The target was a bacterial DNA-binding transcriptional regulator of the PadR family.

Target sequence: MAREQLKTLTEPMYYILLTLTDPQHGYGIMQEVDRRTEGRVKIGAGTLYNLLSRFEEENIIVQMAEENRRKIYTITDKGLDILKDEYQRLKQLVSDGRDILEGRRWPNEK

Starting antibody Fv, numbered sequentially along each chain: VH: QITLKESGPTLVKPTQTLTLTCTVSGFSAFKAAMNWIRQPPGKALEWLGVISRTVYKDYNAAFMSRLTITKDNSKNQVVLTMNNMDPVDTATYYCARLVITGEKMALDYWGQGTLVTVSS VL: DIQMTQSPSSLSASVGDRVTITCKASQDRSYGLAWYQQKPGKAPKLLIYDTSKRQTGVPDRFSGSGYGTDFTFTISSLQPEDIATYFCQQLKFLHYTFGQGTKLEIK

Modelled complex:
Amino acid sequence: MAREQLKTLTEPMYYILLTLTDPQHGYGIMQEVDRRTEGRVKIGAGTLYNLLSRFEEENIIVQMAEENRRKIYTITDKGLDILKDEYQRLKQLVSDGRDILEGRRWPNEK
Amino acid sequence: QITLKESGPTLVKPTQTLTLTCTVSGFSAFKAAMNWIRQPPGKALEWLGVISRTVYKDYNAAFMSRLTITKDNSKNQVVLTMNNMDPVDTATYYCARLVITGEKMALDYWGQGTLVTVSS
Amino acid sequence: DIQMTQSPSSLSASVGDRVTITCKASQDRSYGLAWYQQKPGKAPKLLIYDTSKRQTGVPDRFSGSGYGTDFTFTISSLQPEDIATYFCQQLKFLHYTFGQGTKLEIK
């Protein structure tokens, strides 16, 4: 049922879930998203914790443990399915555009 | 200082329900991800499931239809319930803590285990 | 679920020998692996975490390495007290899977 409420992932949501395929605390998520995207996607703390709260409520992620006063999050099986479905959607979008965007000589070269 | 101890029946008849309790000391079972593992005599370790800090549960698919893991945070205990026991379920049952800190992720503390025999 | 295929299933070696045990994951992805020692009649004991890091109090002769799907555990100089069964475990994602174990004997 949560999938009916989340049809696609925003870019921050996508990278948060990618990161949480390994257990991580909040600050570590922000660091890893920044590192992985080479700064293209920066997630502020407020936005992060709002998304983490939403993902928890929908059982997309879980707090596995608390170590040294830090809550450790990880993706659930449900969250992984959502992430994989989004990955396939993005691959299909690229595939659908390939013959137009890669197989043509564009007018500015005429 | 940190101890985990499994307790419960050592003999169970086929079709009965097994209930095992893991009593934890030296840390909060509430804050930790707690696991159950079993080992049939002379055989490999078999992961059964985990219960998270927020009582999210994830189970080995082979057992999920008859397995329940719960926490009693007031008693610092984790409970395994397994329905419809069969002689192939004869094993030593362990509880263990999952540590997650920095780059460390492992089952760092184990109970001594309890042998459960399932026979007529 | 990810299967961990551990080899060999058993082996005998002499004191002082270098011993190598391998685990292979069924899916092509990077993991931190843990290695456990289980002496007869005892609970498993954590030796190696995150593929190559020794748990506190574990002797330097124990080491681990690996990347992707292929992981190795090594005892550089076998001691008599190392008689045990050794297990690998993958701990990425939920569904934490163990290898089948390697029974180590001294001859």

All structures and outcomes were computational predictions, and none was confirmed by experiment.

## Variant 1

Heavy-chain I100F with light-chain F93S was expected to weaken the complex greatly relative to the parent, here the starting design. I100 had rested against target P23 and I72, and F93 against target T21 and L80. The variant had no reliable pose, so crowding at the first site and lost hydrophobic contact at the second were both possible causes. Neither edit was kept.

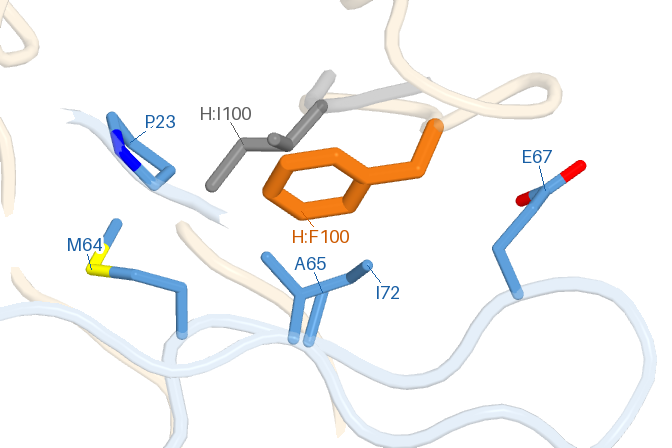
Heavy-chain I100F, with the old side chain gray, the new one orange, and target P23, M64, A65, E67 and I72 blue. Here and below, any dashes link polar atoms that lie close in one sampled model; the description keeps to bonds found in a majority of the models.

## Variant 2

Heavy-chain L98N with light-chain F93S sent predicted binding far below the parent's. L98 had only grazed target M64, and the new contacts were uncertain. A second loss involving F93S suggested that serine was too small and polar for target T21 and L80, although L98N could also have disturbed CDR-H3.

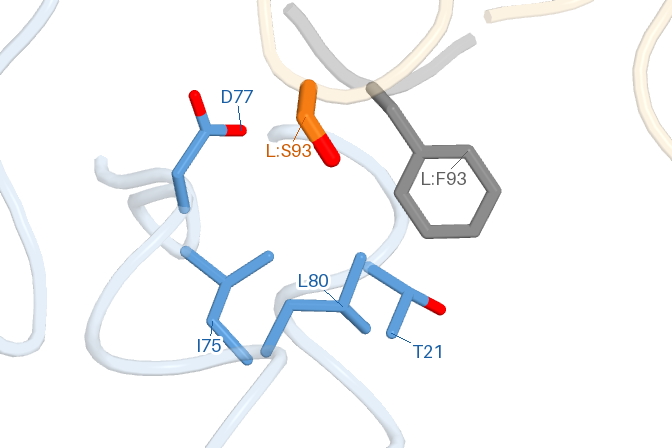
Light-chain F93S, overlaid on the parent's pose, near target T21, I75, D77 and L80.

## Variant 3

For heavy-chain Y56M with light-chain F93V, the computed verdict was strongly detrimental. Two aromatic rings were removed, one from target V62 and T76 and the other from target T21 and L80, and the binder could not be placed confidently. Hydrophobic character alone was perhaps insufficient at one or both sites.

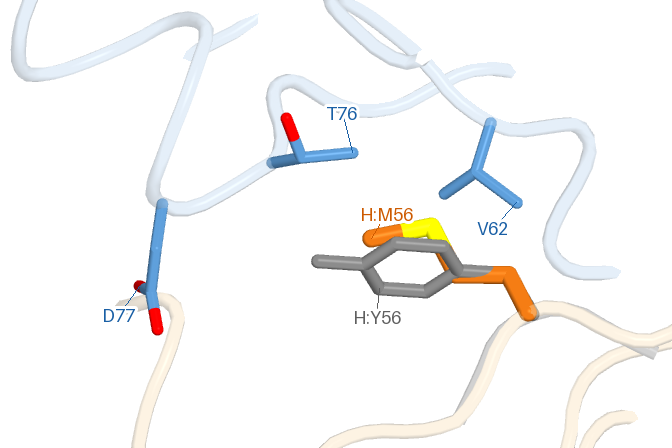
Heavy-chain Y56M, overlaid on the parent's pose, near target V62, T76 and D77.

## Variant 4

As a result of heavy-chain S52A and G102D, predicted affinity increased. Alanine gave up serine's hydrogen bond to the backbone of target Q63 but stayed against target M64, suggesting that a small nonpolar group sufficed there. D102 brushed target P23, Q24, H25 and I72, where glycine had made no consistent contact.

Elsewhere, heavy-chain I100 lost its packing against target I72, as did heavy-chain M105 against target P23. The contacts did not clearly explain the gain. This variant became the parent.

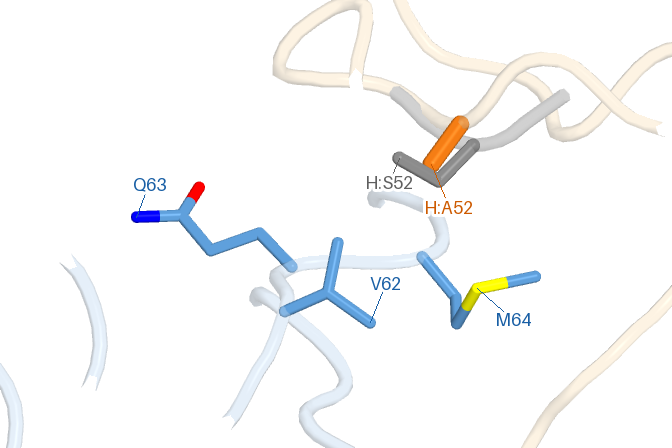
Heavy-chain S52A beside target V62, Q63 and M64.

## Variant 5

Applied to the new parent, heavy-chain R53L and light-chain Y31F were predicted to be very detrimental to binding. R53 had formed backbone hydrogen bonds with target Q63 and M64, another hydrogen bond to Q63 and a salt bridge with target E66. Y31 had lain against target D22. No dependable pose emerged, but leucine's inability to replace arginine's polar side-chain contacts was a plausible cause.

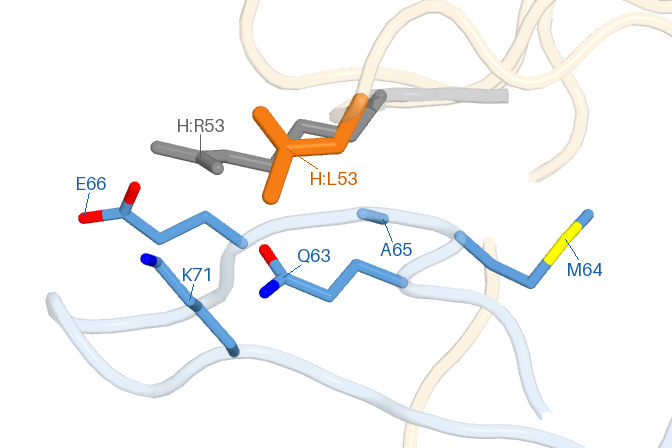
Heavy-chain R53L with target Q63, M64, A65, E66 and K71.

## Variant 6

Heavy-chain T54N and Y56E were expected to leave the complex much weaker than the parent's. These CDR-H2 positions had covered target Q63, V62 and T76, and their new contacts were unresolved. Like methionine earlier, glutamate removed the ring at 56, and it also brought negative charge toward target D77.

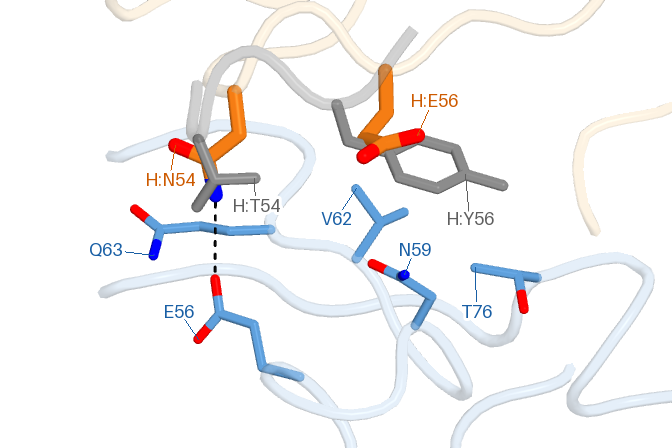
Heavy-chain Y56E and T54N with target E56, N59, V62, Q63 and T76.

## Variant 7

With heavy-chain I100H and D102Y, modelled binding was sharply down against the parent. I100 had sat against the nonpolar target residues P23 and M64, while D102 had made only light contacts. The pose became uncertain, possibly because histidine suited that patch poorly or the added rings crowded CDR-H3.

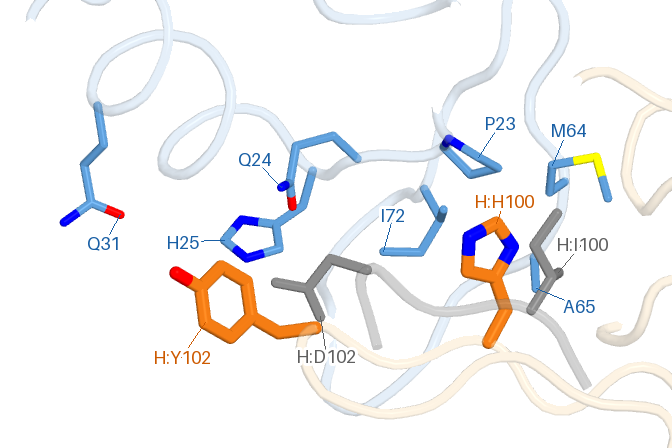
Heavy-chain I100H and D102Y near target P23, Q24, H25, M64 and I72.

## Variant 8

The prediction for heavy-chain A52S with I100F was strongly unfavorable. Both parent residues had touched target M64, and the variant gave no trustworthy contacts. Serine at 52 had been compatible with the starting pose, so suspicion fell more on phenylalanine, though the reversion could have contributed.

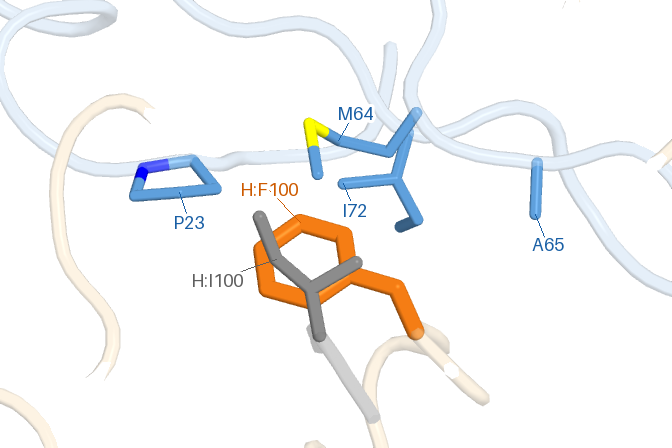
Heavy-chain I100F with target P23, M64, A65 and I72.

## Variant 9

Following heavy-chain A33I and light-chain H95Y, predicted affinity fell steeply from the parent's. A33 had fitted against target M64, and H95 had hydrogen-bonded to target D77. Both replacements were larger and might have overfilled their sites, but there was no firm pose to show this.

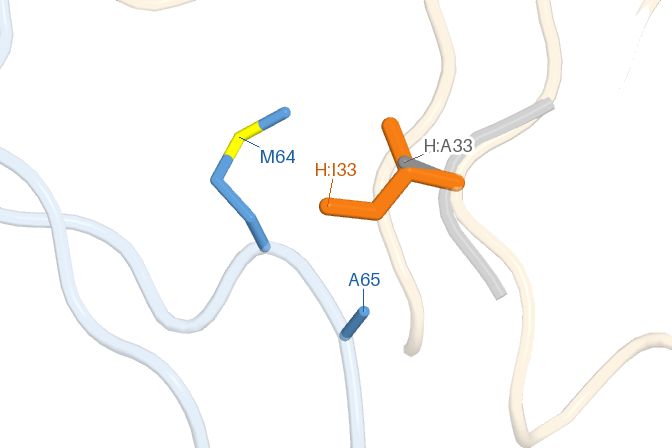
Heavy-chain A33I, overlaid on the parent's pose, beside target M64 and A65.

## Variant 10

Applied to the parent, heavy-chain K31Q and light-chain Y31T were predicted to be roughly neutral for binding. Glutamine lost lysine's packing against target E66 but kept the backbone hydrogen bond to it. Threonine scarcely reached target D22, and light-chain K92 lost a hydrogen bond to the backbone of target T21. These contacts appeared dispensable, but the edits were not carried forward.

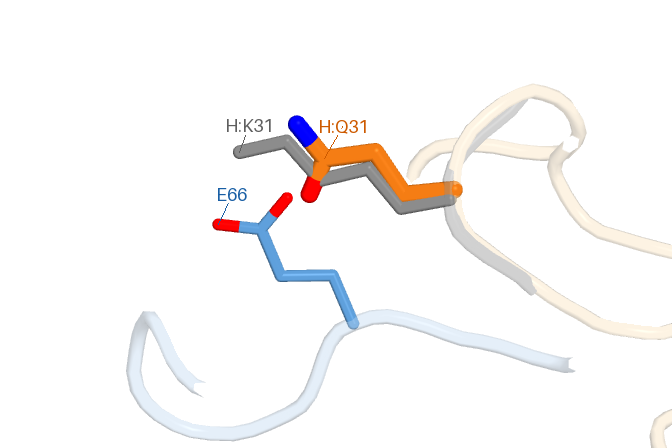
Heavy-chain K31Q beside target E66.

## Variant 11

Heavy-chain K31H and T54L were expected to weaken the complex severely. K31 had contacted target E66 and T54 target Q63, but the variant's placement was unreliable. Since position 31 had accepted glutamine, losing the small threonine at 54 seemed the likelier cause, although histidine was not ruled out.

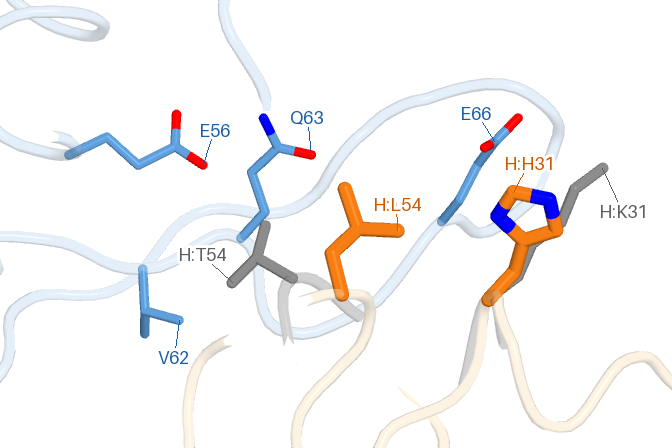
Heavy-chain K31H and T54L, overlaid on the parent's pose, with target E56, V62, Q63 and E66.

## Variant 12

Heavy-chain R53S with light-chain L94R put predicted binding far below the parent's. Serine, like leucine before it, could not supply the salt bridge to target E66. L94R placed a long, charged side chain where leucine had met target M64 and T76. With no settled pose, either edit could have been responsible.

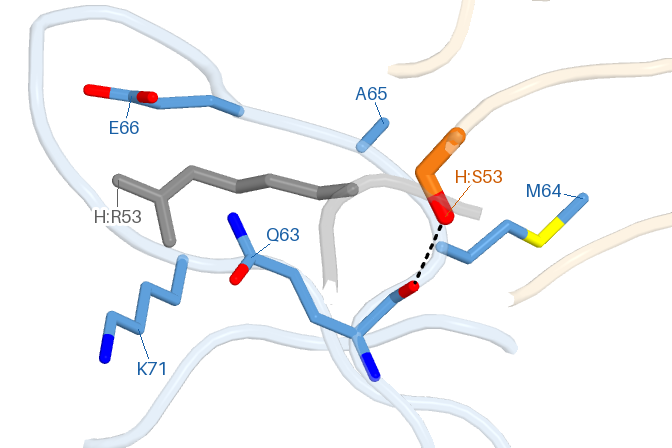
Heavy-chain R53S with target Q63, M64, A65, E66 and K71.

## Variant 13

For heavy-chain A29L with I100F, the computed verdict was highly detrimental. A29 had made no regular target contact, and the new interface was undetermined. Every variant with a ring at 100 had fared badly, suggesting that target P23 and M64 suited isoleucine's shape better, though no variant changed that position alone.

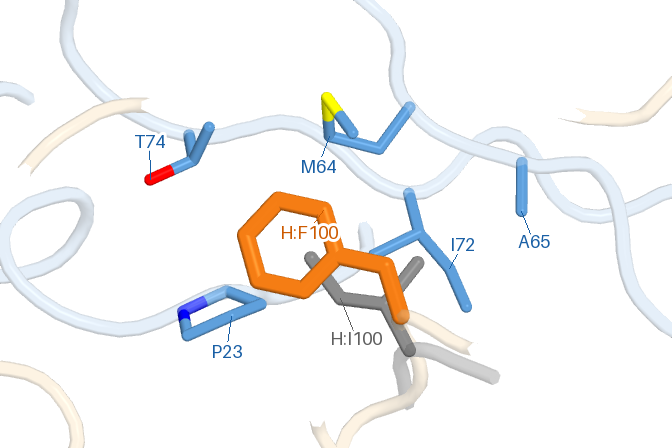
Heavy-chain I100F with target P23, M64, A65, I72 and T74.

## Variant 14

As a result of light-chain Y31N and H95N, predicted affinity dropped greatly. The parent's residues had contacted target D22 and D77 respectively, and their replacements could not be located with confidence. Because position 31 had tolerated threonine, the loss pointed tentatively to H95, whose hydrogen bond neither asparagine nor tyrosine may have reproduced.

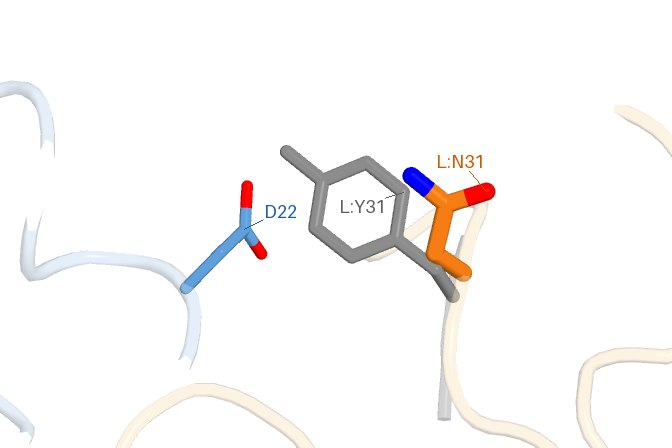
Light-chain Y31N, overlaid on the parent's pose, beside target D22.

## Variant 15

With heavy-chain D58E and D102N, modelled binding was up against the parent. N102 settled against target Q24, where aspartate had made only glancing contact, while E58 remained near the like-charged target D77. Light-chain K92 gained packing against target T21, and light-chain L94 against target T74. A neutral amide may have fitted better at 102, but the two edits' effects could not be separated. This variant became the parent.

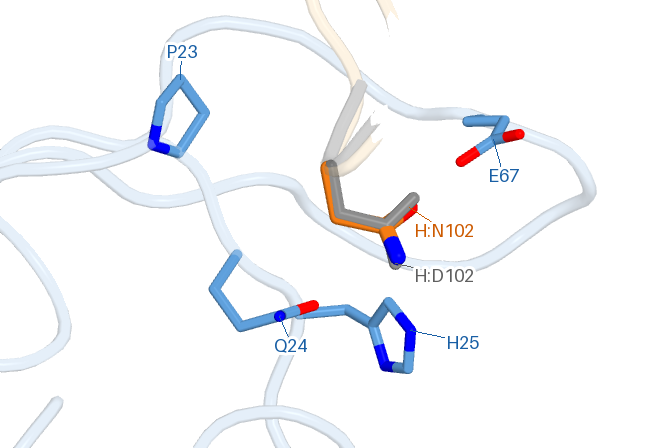
Heavy-chain D102N with target P23, Q24, H25 and E67.

## Variant 16

Applied to this parent, heavy-chain K31D and T101L were predicted to leave binding about the same. D31 kept the backbone hydrogen bond to target E66 despite their like charges, and L101 lost threonine's faint contacts. Heavy-chain I100 traded target M64 for E67 and I72, gaining a hydrogen bond to E67, while heavy-chain N102 lost its packing against target Q24. Gains and losses may have cancelled, and the parent was retained.

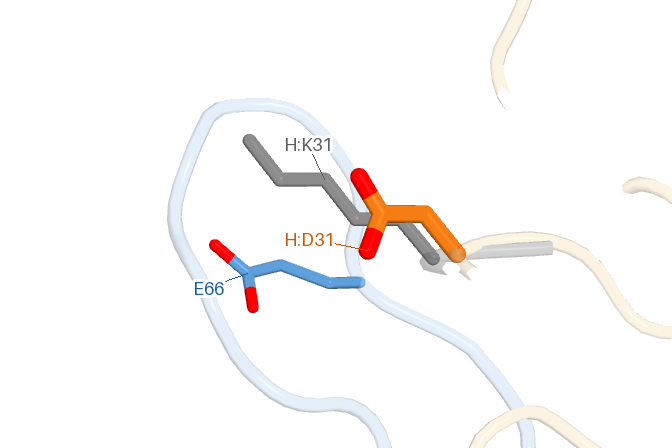
Heavy-chain K31D beside target E66.

## The resulting design

Variant 15 was the best overall, differing from the start by heavy-chain S52A, D58E and G102N. It was predicted to bind far better than the start, with moderate confidence in its interface.

Final sequence: VH: QITLKESGPTLVKPTQTLTLTCTVSGFSAFKAAMNWIRQPPGKALEWLGVIARTVYKEYNAAFMSRLTITKDNSKNQVVLTMNNMDPVDTATYYCARLVITNEKMALDYWGQGTLVTVSS VL: DIQMTQSPSSLSASVGDRVTITCKASQDRSYGLAWYQQKPGKAPKLLIYDTSKRQTGVPDRFSGSGYGTDFTFTISSLQPEDIATYFCQQLKFLHYTFGQGTKLEIK

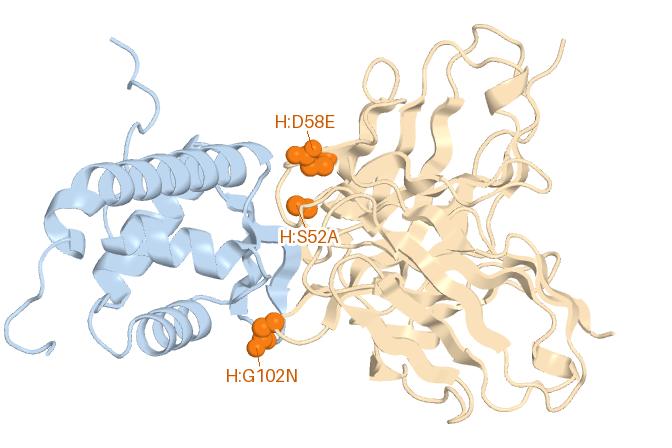
The final complex, with the target pale blue, the binder pale orange and side chains that differ from the start as orange spheres.

## What the target favored

The predictions favored a binder that gripped the target strand from V62 to E66, although paired edits made each residue's preference an inference. Target M64 was surrounded by small or branched nonpolar side chains: heavy-chain A33, A52 and I100, and light-chain L94. Heavy-chain R53 supplied hydrogen bonds along the strand and a positive charge for target E66, with the compact heavy-chain T54 alongside.

Aromatic rings were favored at heavy-chain 56, against target V62 and T76, and at light-chain 93, against target T21, I75 and L80. Light-chain K92 and H95 partnered the acidic target residues D22 and D77. The best design also combined heavy-chain E58 with a neutral amide at heavy-chain 102, while position 31 of each chain tolerated some variation.

The predictions argued against rings at heavy-chain 100, loss of either favored aromatic, and replacement of heavy-chain R53, heavy-chain T54 or light-chain H95. More tentatively, they disfavored added bulk or charge around target M64.